# Fitting an antibody Fv to a Mesorhizobium DUF995 protein

The site on this DUF995 domain-containing protein from Mesorhizobium poses a mixed chemical problem. A helix and nearby strands expose aromatic and aliphatic side chains, while the loops present hydroxyls, backbone groups and charge. An antibody must cover the nonpolar surface while compensating the polar groups for the water they lose.

Target: MAVFLLASTAPSHAESYSNLQGKGYETGKLSRGASGSLGWFVSNGEKKYFCRMRVGVAYVGNTGMVAFTSSGRQIPADRKVYENYTGGPDPSIPQLSDLKAGKPNARDVGSCGPAK

Starting Fv: VH: EVQLVESGGGLVQPGGSLRLSCAASGFSFTFSTINWVRQAPGKGLEWVGEIIVLGKTSTTHYAESVKGRFTISRDDSKNSLYLQMNSLKTEDTAVYYCARQRMKGSPPPPGDTNEDPWGQGTTVTVSS VL: DIVMTQTPLSLSVTPGQPASISCKSSQSLVSYDGKNSLNWVLQKPGQSPQRLIYEGSNRDSGVPDRFSGSGSGTDFTLKISRVEAEDVGVYYCMQTGEPLTFGQGTKLEIK

This is the structural model for those sequences.
């Protein structure tokens, strides 16, 4: 029994955001995890995960847009220029207000790891 | 081909000014970060500043050592960026590079590649 | 600013032998998208820097497979499995957050 106490630390275990939601976990407001990444704490009151955001751009209302830098800072972007560049409006692009409120779509969420 | 070409370097006295250019070919600056990076003789690479271009909007940030003296600007009609250097000091002596870094999460334009080119550099010497 | 510490600062390697360069950051380099904001660049003698590895482990087009990047978070390694004469130059790790910061450089020479 003591032999297994020498096992090395396992890599952090990724969880699917969809699986956590299916288990009744609730998504908090957009925040930064221990690594500095933007994302959401996702908790059921007993266990807590941090799920990284996987979003490069977000719409702001009907006419606005922001981009996210590598450090997660928001920078206003020209929505008209962006849509012209990419071939038109993209309904898969989330609203910034939804991201901030802890209401991302599954596609907006990357990996989830245990959090304290 | 995707290229950046710096120009405008030269010899200048302390307290003087120079304007460097960074001309892009084979791509547009749209949805890119362009960095100015310098290398003093025999030394490593040092970040000078950036411009983050998001269509018609852009924002700039500078290293503390150059803040207030250096200004990055853009000229979309020439697909070029400028580094205006004022109040130059001997410690500003370096080869100056511009380097592109594509913003994460932005899609490339049709036909563009996932390249982060560096220019060839332009030399600034600040000496009496 | 994120401090990048590179070791060793100099390597002298017999052709055909492996080389390894370490880069440590003062903060995690994991970006909002879960990728490492870490590139390796090579500055060959008389040339400007050129990117070799992006996002910690991805080789750029045209980079030989003897170059590999590994690591995550704060600890990164560049390995060359068999050093060749064309590999001489100064290797920099650079973090691609805001602002960019660089390791001190590792000069690779052929013994």
């Amino acid at each position: 029994m003591a032999v297994f106490l020498l096992a090395s630390t396992a890599p952090s275990h990724a969880e699917s955001y969809s699986n956590l939601q299916g288990k009744g976990y609730e998504t908090g407001k957009l925040s930064r995890g221990a690594s500095g990444s933007l994302g959401w704490f996702v908790s059921n009151g007993e266990k807590k995960y941090f799920c990284r955001m996987r979003v490069g751009v977000a719409y702001v209302g009907n006419t606005g847009m922001v981009a996210f830098t590598s450090s997660g800072r928001q920078i206003p972007a020209d929505r008209k220029v962006y849509e012209n560049y990419t071939g038109g409006p993209d309904p898969s692009i989330p609203q910034l207000s939804d991201l901030k409120a802890g209401k991302p779509n599954a596609r907006d969420v990357g990996s989830c790891g245990p959090a304290k | 081909e995707v290229q950046l070409v710096e120009s405008g370097g030269g010899l200048v006295q302390p307290g003087g000014s120079l304007r460097l250019s960074c001309a892009a070919s084979g791509f547009s600056f749209t949805f890119s970060t362009i960095n100015w990076v310098r290398q003093a003789p025999g030394k490593g690479l040092e970040w000078v500043g950036e411009i983050i271009v998001l269509g018609k909007t852009s924002t700039t940030h500078y290293a503390e050592s150059v803040k207030g003296r250096f200004t990055i600007s853009r000229d979309d009609s020439k697909n070029s960026l400028y580094l205006q250097m004022n109040s130059l000091k001997t410690e500003d002596t370096a080869v100056y590079y511009c380097a592109r870094q594509r913003m994460k999460g932005s899609p490339p334009p049709p036909g563009d590649t996932n390249e982060d080119p560096w220019g060839q550099g332009t030399t600034v010497t600040v000496s009496s | 600013d994120i401090v990048m510490t590179q070791t060793p600062l100099s390597l002298s390697v017999t052709p055909g032998q492996p080389a390894s360069i370490s880069c440590k950051s003062s903060q995690s380099l994991v970006s909002y998208d879960g990728k490492n904001s870490l590139n390796w660049v090579l500055q060959k003698p008389g040339q400007s820097p050129q990117r070799l590895i992006y996002e910690g482990s991805n080789r750029d087009s045209g980079v030989p497979d003897r170059f590999s990047g590994s690591g995550s978070g704060t600890d990164f390694t560049l390995k060359i499995s068999r050093v060749e004469a064309e590999d001489v130059g100064v290797y920099y790790c650079m973090q691609t957050g805001e602002p960019l910061t660089f390791g001190q450089g590792t000069k690779l020479e052929i013994k």

Numbering runs sequentially along each chain, not by an antibody scheme. Every structure here is modelled, and every effect on binding is a computed judgement of that interface rather than a measurement.

## Candidate 1

Given heavy-chain Phe31Met and light-chain Asp33Lys, predicted binding drops. In the parent sequence, the phenylalanine lies against target Tyr82 and Tyr85, while the aspartate grazes target Met53. The variant cannot be placed reliably, so lost aromatic packing is only a possible cause.

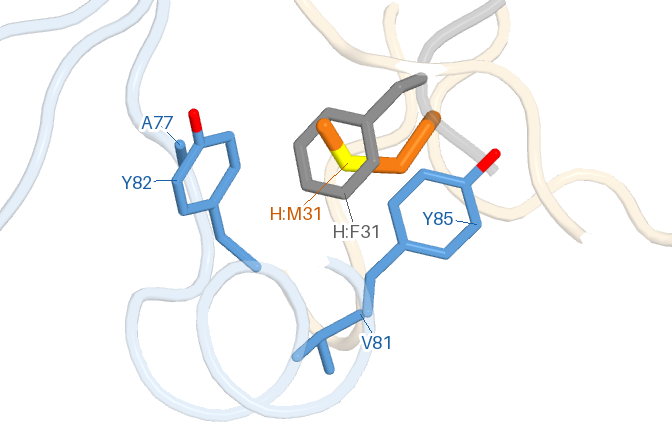
Heavy-chain Phe31Met beside target Val81, Tyr82 and Tyr85, with the old side chain gray, the new one orange and target residues blue. In every panel, a dashed line is a polar contact in that particular model; the text counts only contacts that most of the models share.

## Candidate 2

Heavy-chain Leu54Ser with light-chain Gly97Tyr has a strongly favorable predicted effect. The serine gives up packing against target Ala67 and Ile75 but adds a hydrogen bond to the backbone of target Pro76. The tyrosine covers target Ser70 and Ser71, where glycine offered almost nothing. Either change could drive the gain, and both enter the parent sequence.

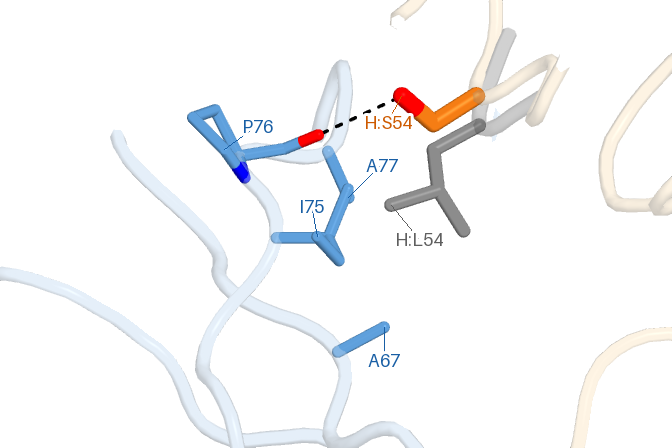
Heavy-chain Leu54Ser with target Ala67, Ile75, Pro76 and Ala77.

## Candidate 3

With light-chain Ser28Tyr/Ser31Ala/Tyr32Arg, the modelled hold on the target loosens. The new tyrosine meets target Ser35, and the alanine stays against target Ser70. The arginine hydrogen-bonds to the target backbone but replaces a ring that spreads across Leu38, Met53, Val55 and the Phe68 region of the target. Those bonds probably do not repay the lost packing.

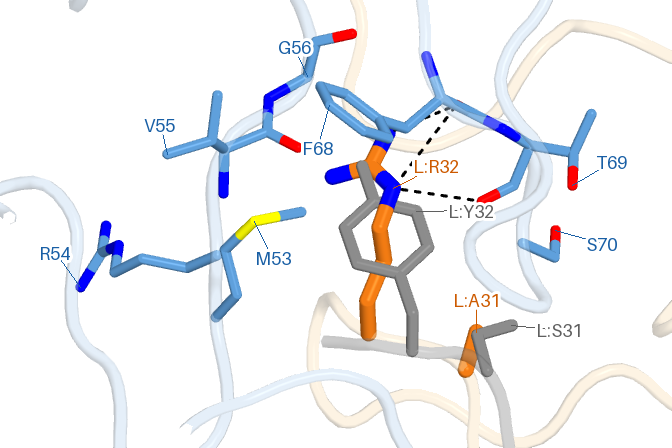
Light-chain Ser31Ala/Tyr32Arg near target Met53, Val55, Phe68 and Ser70.

## Candidate 4

If heavy-chain Thr30Ile/Thr33Leu is applied, binding is expected to go down. The isoleucine settles on target Val81, while the leucine, like its predecessor, finds no lasting contact. Packing on target Tyr85 passes from heavy-chain Pro109 to heavy-chain Pro107. These contacts do not explain the decline.

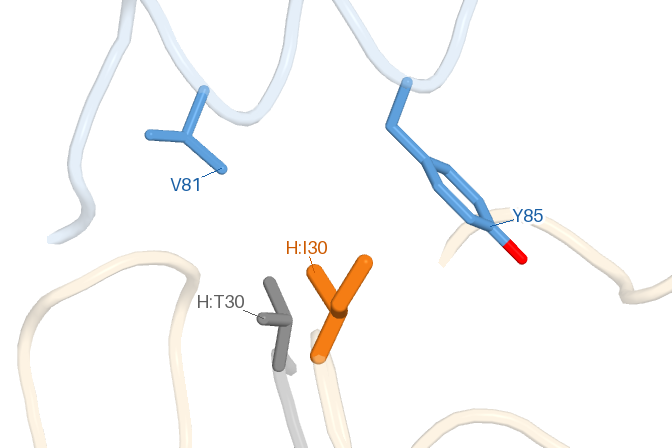
Heavy-chain Thr30Ile beside target Val81 and Tyr85.

## Candidate 5

In predicted binding, the variant with heavy-chain Gly105Leu and light-chain Glu98Tyr is impaired. The leucine reaches target Tyr82. The tyrosine rests on target Arg73 but forfeits the glutamate's salt bridge to it and hydrogen bond to target Ser71. Heavy-chain Glu50 takes over the salt bridge, so the cost may lie instead in added bulk or the loss of a flexible CDR-H3 glycine.

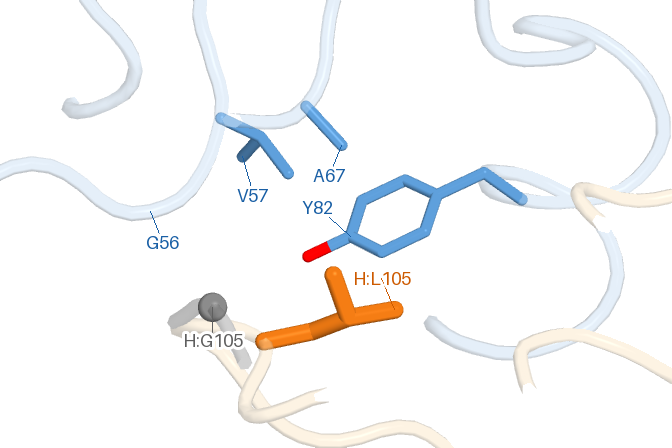
Heavy-chain Gly105Leu with target Gly56, Val57, Ala67 and Tyr82.

## Candidate 6

Given heavy-chain Gly55Asp/Ser106Leu, predicted binding rises. Where the serine only skimmed the surface, the leucine nestles among target Ala67, Ala77 and Tyr82. The aspartate contacts target Val81 and Asp78, bringing two negative charges close together. Covering the nonpolar patch plausibly outweighs that repulsion, though the mutations are not tested separately. Both are carried forward.

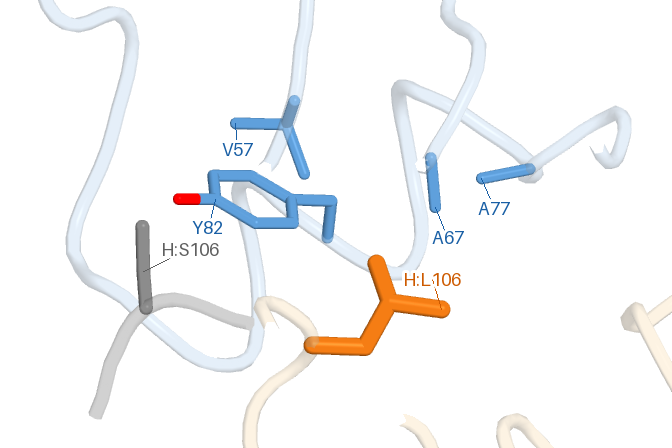
Heavy-chain Ser106Leu among target Val57, Ala67, Ala77 and Tyr82, with the old binder laid onto the new pose.

## Candidate 7

Heavy-chain Gly105Leu with light-chain Ser31Asn/Tyr97Leu has a strongly unfavorable computed effect. The heavy-chain leucine lands on target Tyr85, and neighbouring heavy-chain Leu106 loses target Ala67. The asparagine trades a hydrogen bond to target Ser70 for one to target Ser37. Light-chain Leu97 keeps the ring's partners, though perhaps with a poorer fit, so several costs may be adding up.

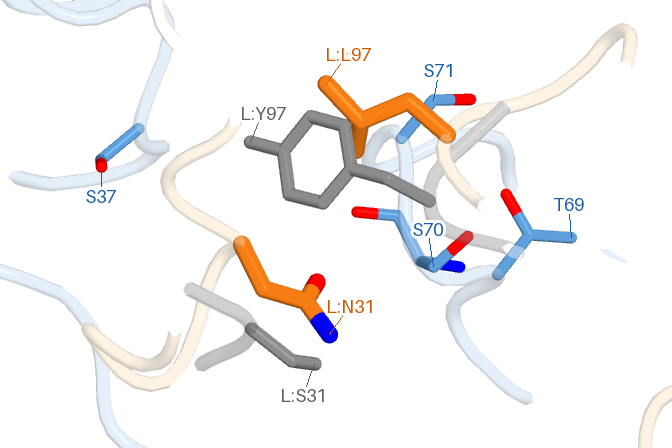
Light-chain Ser31Asn/Tyr97Leu near target Ser37, Thr69, Ser70 and Ser71.

## Candidate 8

With heavy-chain Thr30Tyr/Asp55Tyr, the predicted grip weakens. Heavy-chain Tyr30 only brushes target Tyr85. Heavy-chain Tyr55 removes the like-charge pairing with target Asp78, but also the packing there. Heavy-chain Phe31 loses target Tyr82 and heavy-chain Pro109 loses target Tyr85, suggesting that the large rings unsettle the fit along the helix.

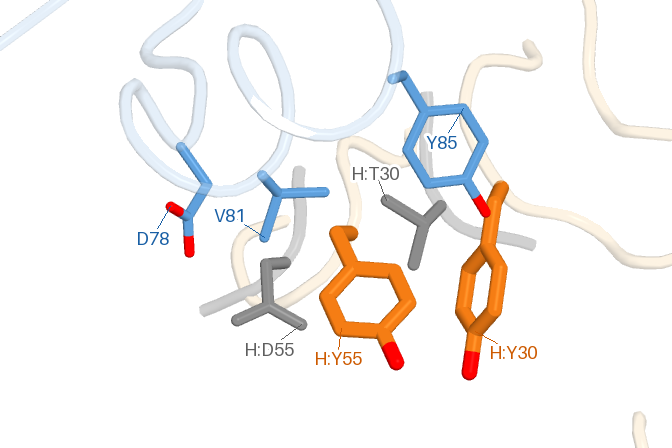
Heavy-chain Thr30Tyr/Asp55Tyr beside target Asp78, Val81 and Tyr85.

## Candidate 9

If heavy-chain Lys56Ile and light-chain Tyr32Leu/Glu98Tyr are introduced, binding is predicted to fall sharply. The isoleucine gains target Pro76 and Ala77, but the leucine sits differently from the old ring, leaving target Arg54, Val55 and Gly56. The glutamate's polar contacts vanish, as do two light-chain hydrogen bonds to target Ser70. The damage appears concentrated around the target's serine loop.

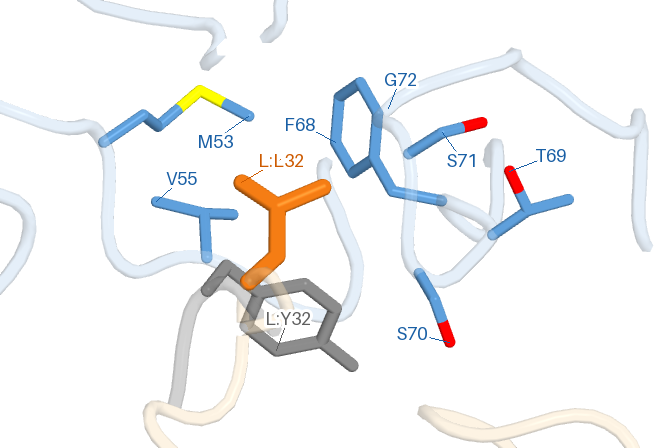
Light-chain Tyr32Leu with target Met53, Val55, Phe68, Ser70 and Gly72.

## Candidate 10

For binding, the heavy-chain Phe31His/Pro107Val variant is modelled as poorer. Histidine retains target Tyr85 but loses target Val81 and Tyr82, consistent with a smaller, more polar ring covering less of the helix. Valine keeps target Tyr82 and Thr86 but misses the proline's contact with target Tyr85.

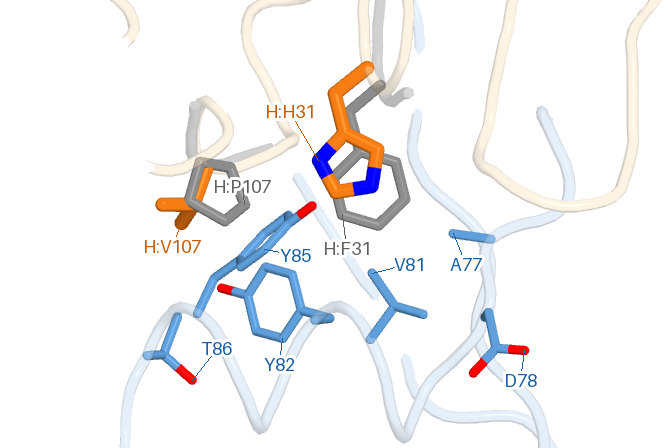
Heavy-chain Phe31His/Pro107Val near target Val81, Tyr82, Tyr85 and Thr86.

## Candidate 11

Given heavy-chain Ser54Met/Pro109Gly, computed binding declines. Methionine reaches target Ile75 but sacrifices the serine's hydrogen bonds to the target backbone at Pro76 and Asp78. Glycine replaces the proline's packing on target Tyr85 with a backbone hydrogen bond, and may also leave CDR-H3 floppier.

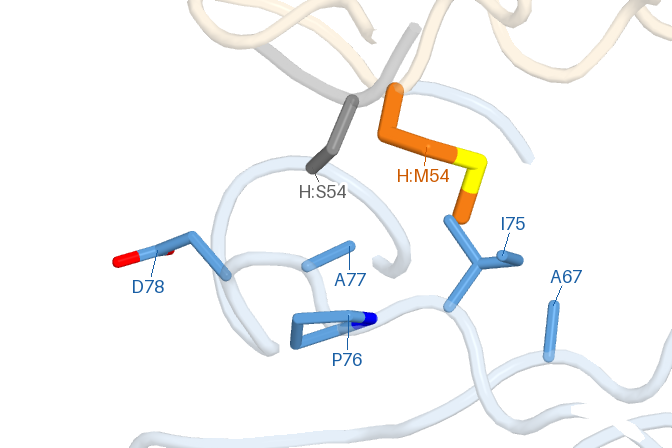
Heavy-chain Ser54Met beside target Ile75, Pro76, Ala77 and Asp78.

## Candidate 12

Heavy-chain Ile52Met with light-chain Glu98Leu/Pro99Ala is predicted to be roughly neutral. Methionine keeps target Ile75, and alanine loses only a glancing contact. Leucine stays against target Ser71 without the hydrogen bond or the salt bridge to target Arg73, which suggests those bonds are dispensable here. The parent sequence is retained.

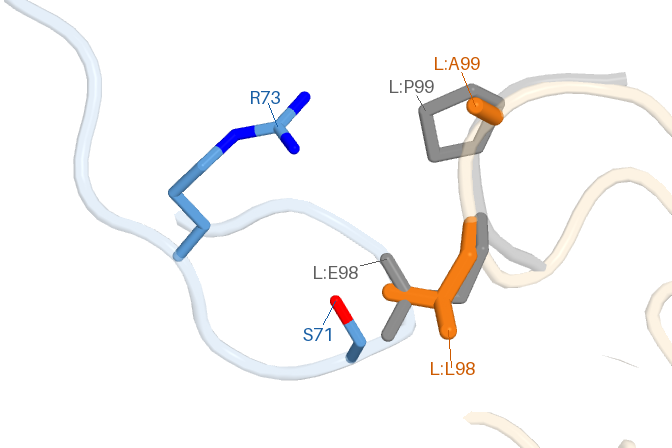
Light-chain Glu98Leu/Pro99Ala with target Ser71 and Arg73.

## Candidate 13

With heavy-chain Thr30Phe/Leu106Tyr and light-chain Val30Gln, the modelled hold slackens. The phenylalanine gains packing on target Val81 and Tyr85, but the tyrosine exchanges target Ala77 for Val57, and the glutamine loses a backbone hydrogen bond to target Arg52. A bulky, hydroxyl-bearing ring may suit the nonpolar patch less well than leucine.

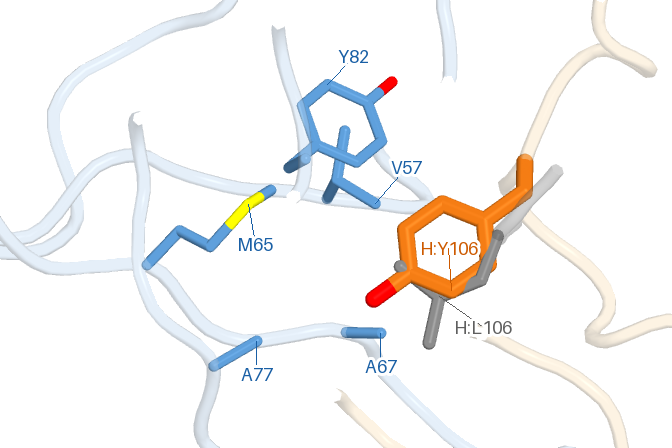
Heavy-chain Leu106Tyr among target Val57, Met65, Ala67, Ala77 and Tyr82.

## Candidate 14

If heavy-chain Ile52Phe and light-chain Tyr97Phe/Pro99Tyr are applied, binding is expected to go up. Heavy-chain Phe52 remains on target Ile75, and light-chain Phe97 keeps its packing while adding a backbone-to-backbone hydrogen bond with target Ser71. Light-chain Tyr99 lies against target Arg73, which loses its salt bridge to heavy-chain Glu50. Aromatic rings pair well with arginine's flat, charged group, which may compensate. All three mutations join the parent sequence.

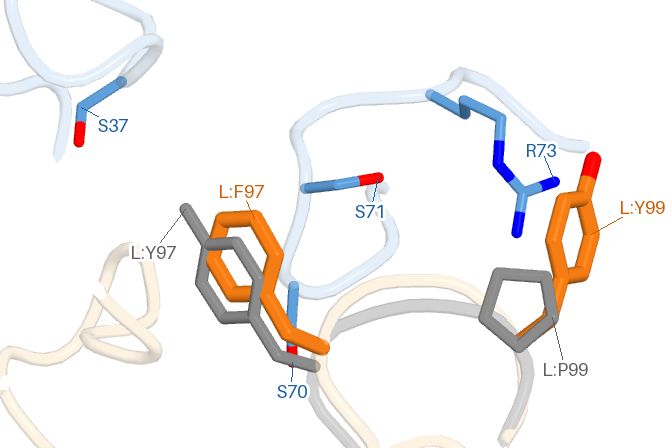
Light-chain Tyr97Phe/Pro99Tyr near target Ser37, Ser70, Ser71 and Arg73.

## Candidate 15

The variant with heavy-chain Ser54Asn/Leu106Phe and light-chain Phe97Leu is a weaker predicted binder. Asparagine still hydrogen-bonds to the target backbone, and light-chain Leu97 keeps the same partners. Heavy-chain Phe106 loses target Val57, while light-chain Ser31 loses its bonds to target Arg52 and Ser70. No single mutation stands out as the cause.

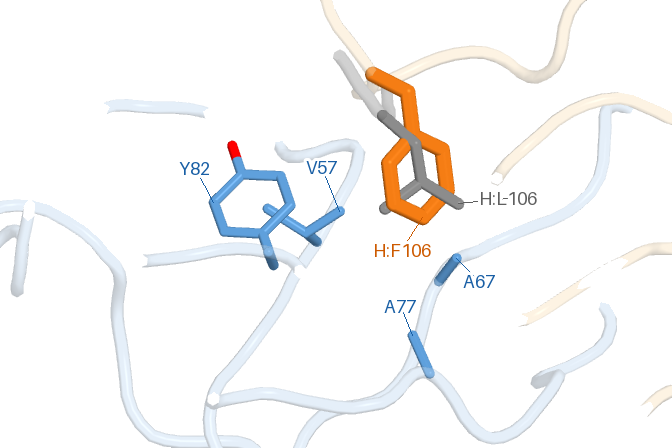
Heavy-chain Leu106Phe with target Val57, Ala67, Ala77 and Tyr82.

## Candidate 16

Given heavy-chain Ser54Lys and light-chain Val30Glu/Tyr32Arg, predicted binding drops steeply. Charged side chains replace a serine bonded to target Asp78, a valine at the edge of target Arg52 and a broadly packed tyrosine. No trustworthy pose emerges, so the difficulty of burying these charges remains a conjecture.

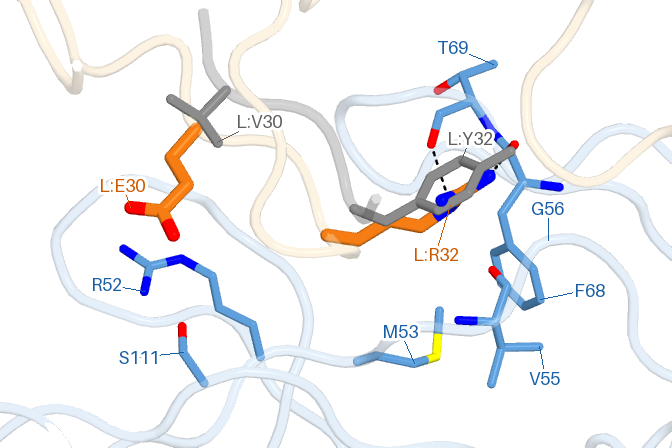
Light-chain Val30Glu/Tyr32Arg near target Arg52, Met53, Val55 and Phe68.

## What the target wants

Candidate 14 is the best design overall, with a confidently modelled interface and far better predicted binding than the start. It carries heavy-chain Ile52Phe/Leu54Ser/Gly55Asp/Ser106Leu and light-chain Gly97Phe/Pro99Tyr.

Final Fv: VH: EVQLVESGGGLVQPGGSLRLSCAASGFSFTFSTINWVRQAPGKGLEWVGEIFVSDKTSTTHYAESVKGRFTISRDDSKNSLYLQMNSLKTEDTAVYYCARQRMKGLPPPPGDTNEDPWGQGTTVTVSS VL: DIVMTQTPLSLSVTPGQPASISCKSSQSLVSYDGKNSLNWVLQKPGQSPQRLIYEGSNRDSGVPDRFSGSGSGTDFTLKISRVEAEDVGVYYCMQTFEYLTFGQGTKLEIK

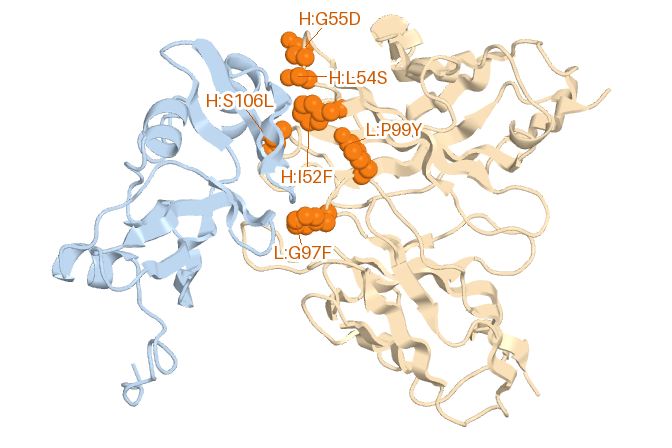
The final complex, with the target pale blue, the binder pale orange and side chains that differ from the start as orange spheres.

Every candidate combines mutations, so preferences at single positions are inferences. On the target's helix, the predictions favor nonpolar rings: heavy-chain Phe31, Pro107 and Pro109. Beside it, they favor leucine over serine or an aromatic at heavy-chain 106, and a small hydrogen-bonding serine at heavy-chain 54, next to target Asp78.

Around target Ser70 and Ser71, they favor light-chain Ser31 for hydrogen bonding, light-chain Tyr32 for broad packing and an aromatic ring at light-chain 97. Further rings at heavy-chain 52 and light-chain 99 appear to suit target Ile75 and Arg73, with no apparent need for a salt bridge to that arginine.

The predictions disfavor combinations that enlarge heavy-chain Thr30 or Gly105, put tyrosine at light-chain 98, or replace light-chain Tyr32 with arginine or leucine, even when they add new contacts.